User: The target is a bacterial transcription regulator TrmB N-terminal domain-containing protein.

Target sequence: MNLESNTRTMDQRIFGMGLPVETVSLYLLCCGLSDSGAAISKTHLLGIWNSSEDELIRGLETLEDRNILARAVSDTEADPAYQLTDPKQWQV

Starting binder: GSEEEEEEKEELIEMLERFADALRKASKGEMSKEEVRELLRELREKYGDRSSKLRRYIEAMENLFEEYPDDLEKLAKYFPFNFIKLLRQQ

Expert: All structures and binding outcomes here are computed, not measured.

User: What is the expected binding outcome of L64I with F83P?

Expert: Probably greatly diminished binding. In helix 3, I64 keeps target F15 but trades L28 for V21. In helix 4, P83 loses the phenylalanine's packing on target M10, L28, L29 and G32. Proline may also strain the helix, though neither mutation is tested alone.

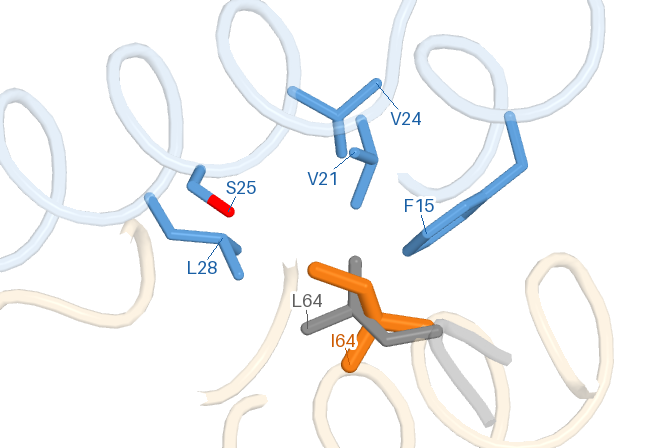
L64I near target F15, V21 and L28, with the old side chain gray, the new one orange and target residues blue. The close-ups each come from a single predicted structure, whose polar contacts are dashed; the text counts only contacts that most of the models share.

User: Describe the binding consequence of Y57E, E59K and Q89Y.

Expert: Decline, as predicted. Y89 gains packing on target L33 and I48, and position 59 still only grazes target Q12. However, E57 loses the tyrosine's contact with target M10, whose nonpolar side chain is probably a poor partner for a charge.

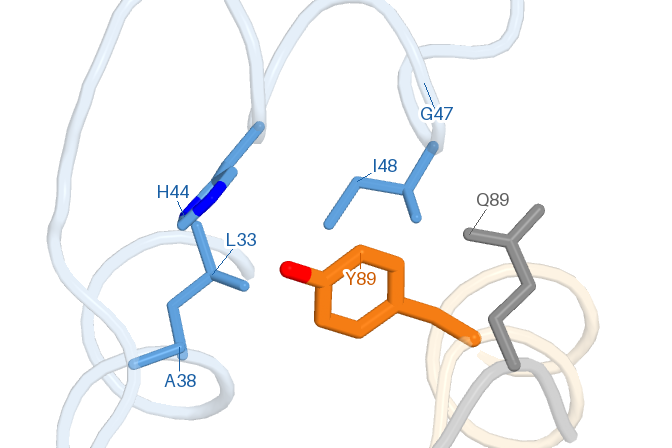
Q89Y beside target L33 and I48.

User: Evaluate R56N with K74R: better binder, worse binder, or equivalent?

Expert: About equivalent in the predictions. N56 gives up a salt bridge to target D35, while R74 keeps one to target E22 but stops packing on V21. The D35 bridge therefore seems dispensable here.

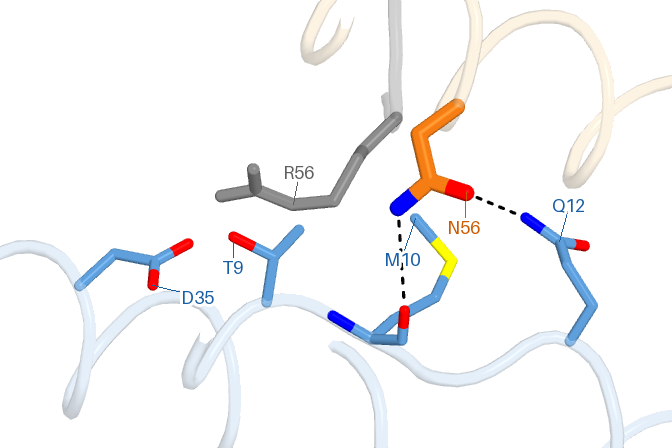
R56N near target T9, M10 and D35.

User: Judge the Y57F, L64Y and F79I variant: does binding to the target drop?

Expert: Yes, predicted binding drops sharply. F57 retains target M10, and I79 retains target L28 while adding S25. Y64 leaves target L28 for V21 and V24, and binder A60 also loses L28. The ring at 64 may be too bulky, but the other mutations could share the blame.

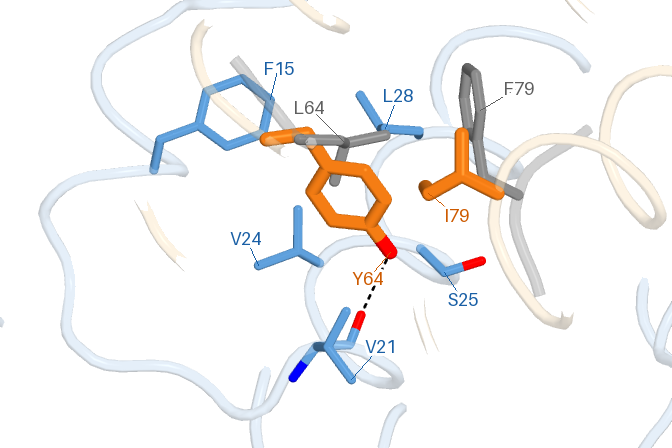
L64Y and F79I among target F15, V21, V24, S25 and L28.

User: Is F79L with N82L and K85H an upgrade?

Expert: No, a large predicted downgrade. L79 loses target L28, and L82 moves from target L29 to L28, dropping a hydrogen bond to the N50 backbone. H85 abandons target G47 and I48 for G32 and L33. Together these changes suggest that helix 4 sits differently.

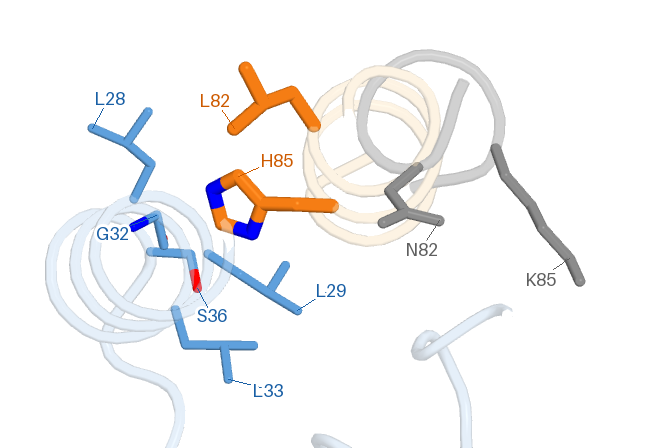
N82L and K85H near target L28, G32 and L33, with the old binder overlaid on the new pose.

User: What should Y68R with L75I do to binding?

Expert: Probably diminish it. In the loop between helices 3 and 4, R68 preserves a hydrogen bond to the target's L19 backbone but loses the ring's packing on P20, V21 and V24. I75 still touches target V21, so the uncovered nonpolar patch is the likelier cause.

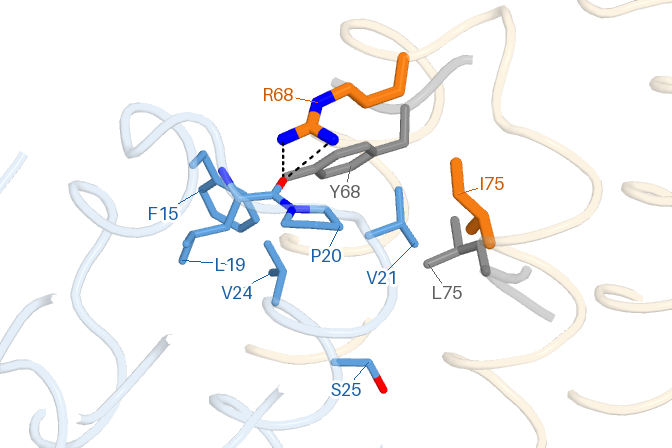
Y68R and L75I near target L19, P20, V21 and V24.

User: What follows from Y57K alone?

Expert: Decline, according to the prediction. Lysine finds no lasting contact where tyrosine rests on target M10, and binder F83 loses M10 too. The tyrosine may help seat both helices there.

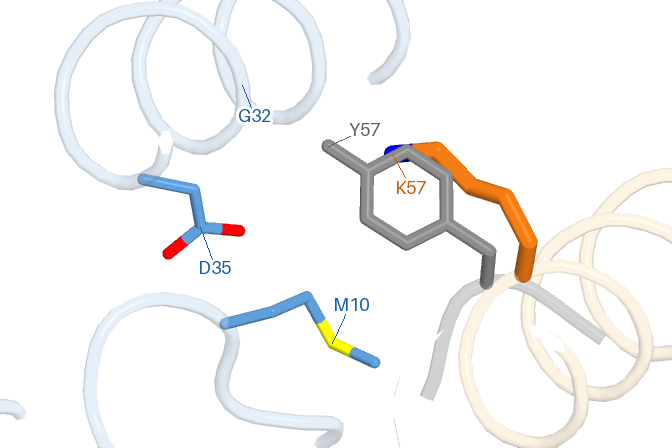
Y57K near target M10 and D35.

User: Evaluate K53Q: better, worse, or equivalent?

Expert: A worse binder, as modelled. In helix 3, Q53 packs on target D35, which lysine only brushes. Elsewhere, binder Y57 loses target M10, and binder Y68 loses target P20 and V24. Removing a positive charge near D35 might disturb the fit.

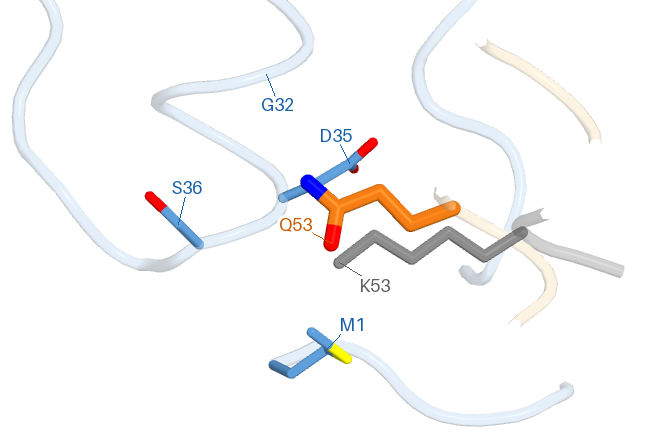
K53Q beside target D35 and S36.

User: Does binding drop with N63G and L75I?

Expert: No, it is predicted to climb, and this candidate becomes the template. G63 in helix 3 nearly loses the asparagine's contact with target F15, and I75 in helix 4 pulls back from target V21. These lighter contacts do not explain the gain.

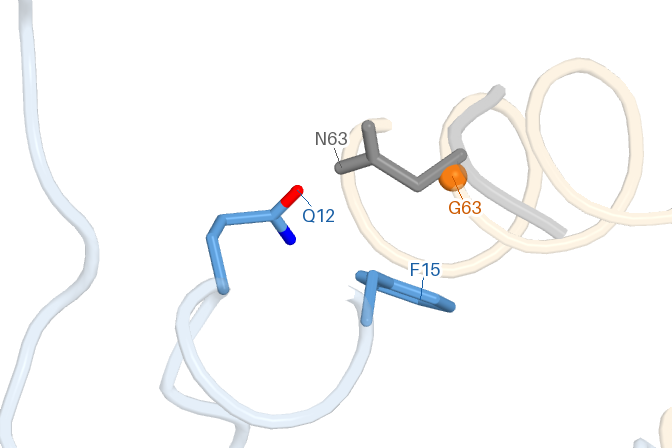
N63G near target Q12 and F15.

User: Is Y57M with E67Q and K85P an upgrade?

Expert: No, a predicted downgrade. Q67 keeps target F15, but M57 loses target M10, so being nonpolar may not suffice there. P85 stays on target I48 without the lysine's hydrogen bond to the G47 backbone, and may distort helix 4.

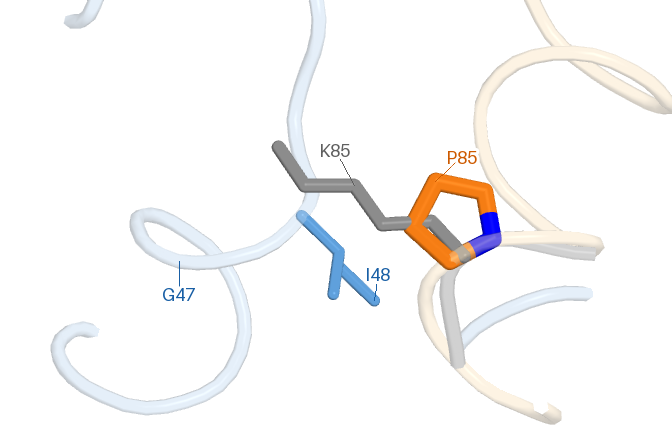
K85P beside target G47 and I48.

User: What is the expected outcome of R56L, E59T and K85I?

Expert: Probably diminished binding. L56 packs on target T9 but loses the hydrogen bond to it and the D35 salt bridge. T59 gains target M10 and Q12, while I85 keeps target I48 without bonding to G47. The added packing apparently cannot repay the combined polar losses.

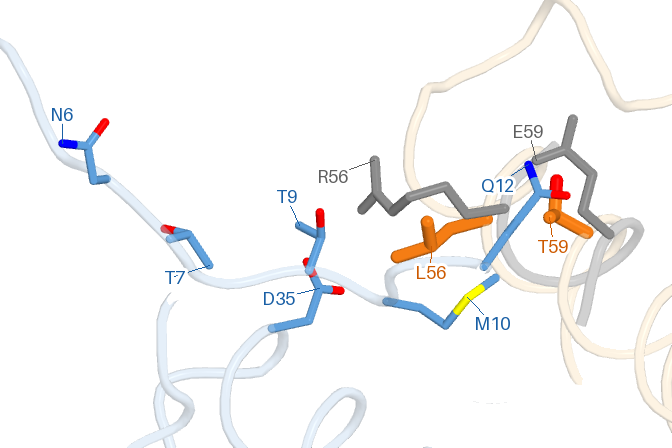
R56L and E59T near target T9, M10, Q12 and D35.

User: Give the binding consequence of L86M.

Expert: None, or very little, in the predictions. Methionine covers the same target G32, L33 and I48 as leucine, so this spot on helix 4 seems to accept either nonpolar chain.

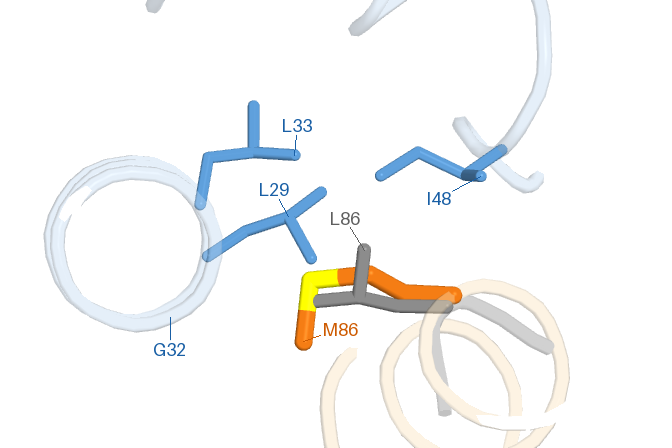
L86M against target G32, L33 and I48.

User: Is Y68F better, worse, or equivalent?

Expert: Predicted to be about equivalent. Phenylalanine loses the hydrogen bond to target L19, keeps P20, V21 and V24, and adds F15. Set beside the arginine candidate, this suggests that the ring matters more than the hydroxyl.

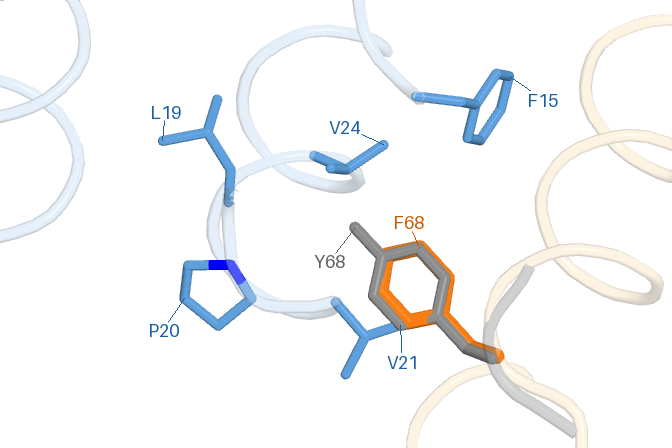
Y68F among target F15, L19, P20, V21 and V24.

User: Judge Y57F, K74E and F83L: does binding drop?

Expert: Yes, steeply in the prediction. F57 loses target M10, while L83 loses target M10 and L28 and only skims L29 and G32. E74 replaces the salt bridge to target E22 with a like charge, which may repel it. The individual costs cannot be separated.

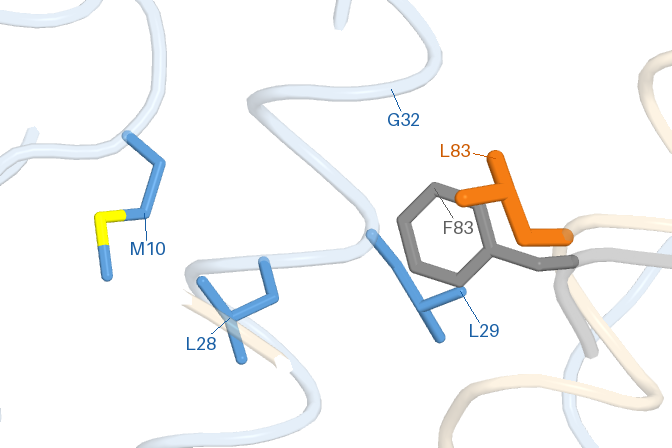
F83L near target M10, L28, L29 and G32.

User: Is L64M an upgrade?

Expert: No, more of a predicted sidegrade. Methionine keeps target F15 and L28 and adds V24 and S25. Unlike isoleucine and tyrosine, it preserves the L28 contact, perhaps because its flexible chain adapts to the space.

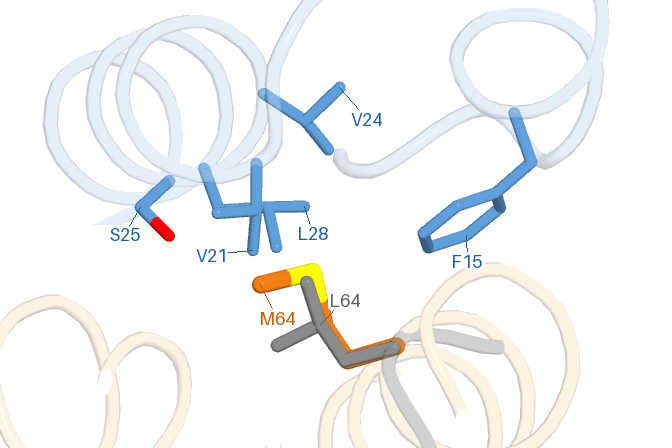
L64M among target F15, V24, S25 and L28.

User: What binding outcome is expected from N82P?

Expert: Probably improved binding, making this the new template. P82 loses target W49 and the N50 hydrogen bond, but keeps L29 and gains I48. Binder Y57 now bonds to target D35, although the K74 salt bridge disappears and F83 leaves target M10 and L28. A compact nonpolar ring may suit this spot, where the leucine candidate instead slips off L29.

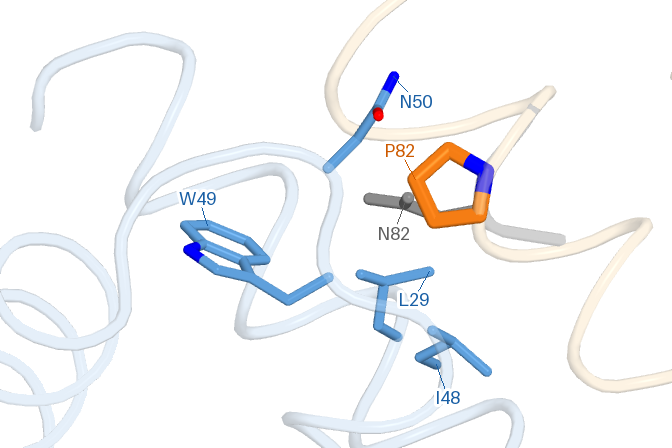
N82P near target L29, I48 and N50.

User: Sum up E38K, P80A and F83L.

Expert: Improvement, as predicted, and all three enter the template. L83 packs on target L29, whereas phenylalanine here touches only G32. Neither position 38 in helix 2 nor 80 in helix 4 holds a target contact, though alanine may steady helix 4. F83L also appears in a much poorer candidate, so its context may matter, and no single mutation earns the credit.

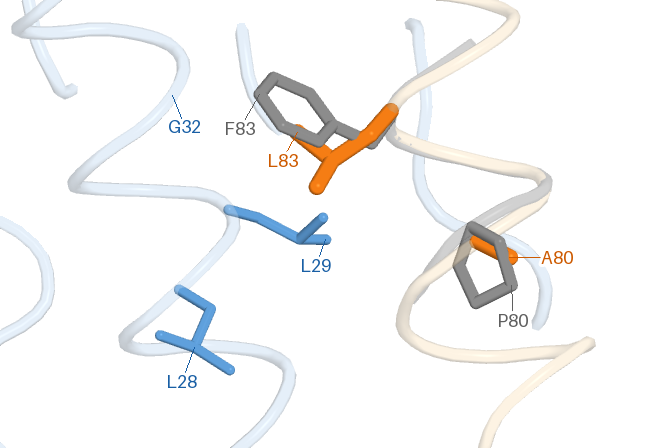
F83L and P80A, with target L28, L29 and G32.

User: Evaluate E67N: better, worse, or equivalent?

Expert: Roughly equivalent, as computed. Both side chains rest on target F15 from helix 3, so the charge seems unnecessary. Binder Y57 also loses target M10 with no clear penalty.

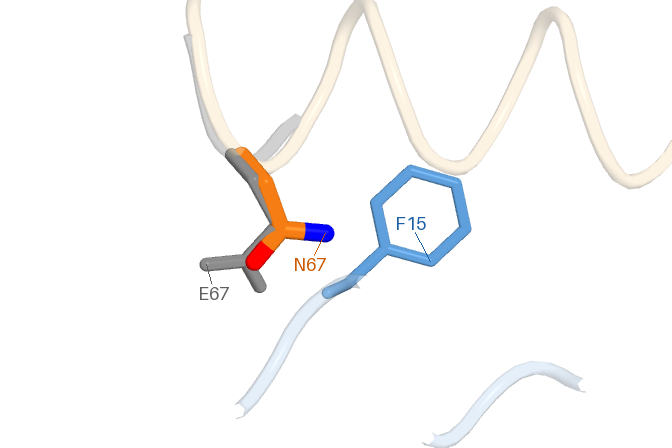
E67N beside target F15.

User: Does binding drop with L64Y, F81N and P82D?

Expert: Yes, predicted binding drops heavily, and the binder adopts a different pose. Y64 leaves target F15 and L28 for P20, V21 and the L19 backbone. N81 loses a faint contact with target N50. D82 bonds to target S25 but loses I48, placing a charge against nonpolar L29. Both that charge and the bulk at 64 could contribute.

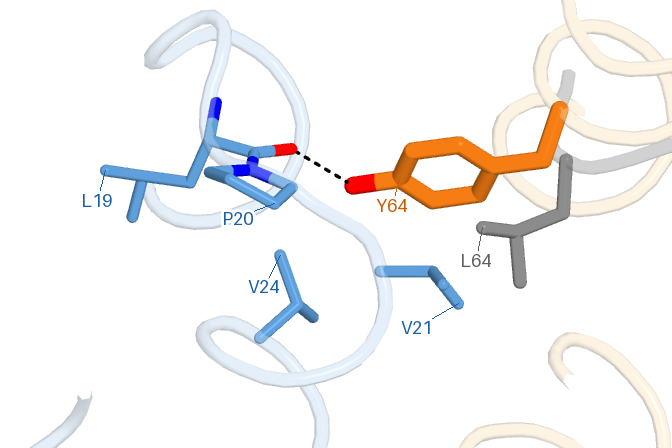
L64Y near target L19, P20 and V21, with the old binder overlaid on the new pose.

User: Which design is best overall?

Expert: The template carrying E38K, N63G, L75I, P80A, N82P and F83L. It has a confidently modelled interface and is predicted to bind far better than the starting design.

Final sequence: GSEEEEEEKEELIEMLERFADALRKASKGEMSKEEVRKLLRELREKYGDRSSKLRRYIEAMEGLFEEYPDDLEKIAKYFAFPLIKLLRQQ

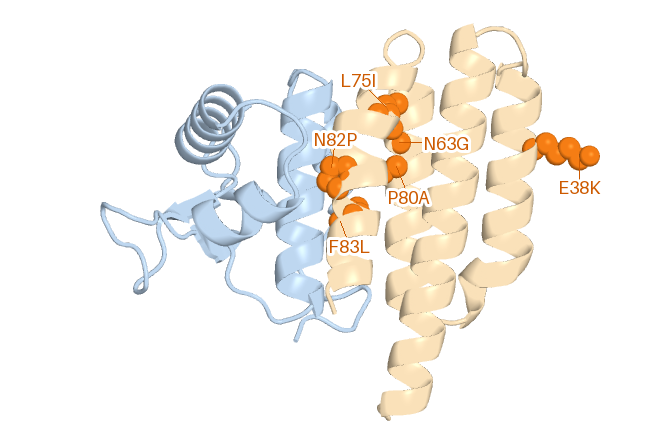
The final complex, with the target pale blue, the binder pale orange and side chains that differ from the start as orange spheres.

User: What does this target want from a binder?

Expert: The predictions favor nonpolar coverage from helices 3 and 4 and their connecting loop. Position 64 suits leucine or methionine against target F15 and L28, and 68 suits an aromatic ring over target P20, V21 and V24. They also favor tyrosine at 57 near target M10, F79 on target L28, proline at 82 against target L29 and I48, and leucine or methionine at 86 against target G32, L33 and I48. In the final setting, L83 also covers target L29.

Around this core, the favored design keeps K53 near target D35 and hydrogen bonds from K85 to target G47, K77 to target N50 and Y78 to target E55, though the last two positions are never varied.

The predictions disfavor lysine at 57 and glutamine at 53. With less certainty, since these mutations come in combinations, they argue against tyrosine or isoleucine at 64, glutamate at 57 or 74, arginine at 68, aspartate or leucine at 82, proline at 83, and replacing F79 or K85.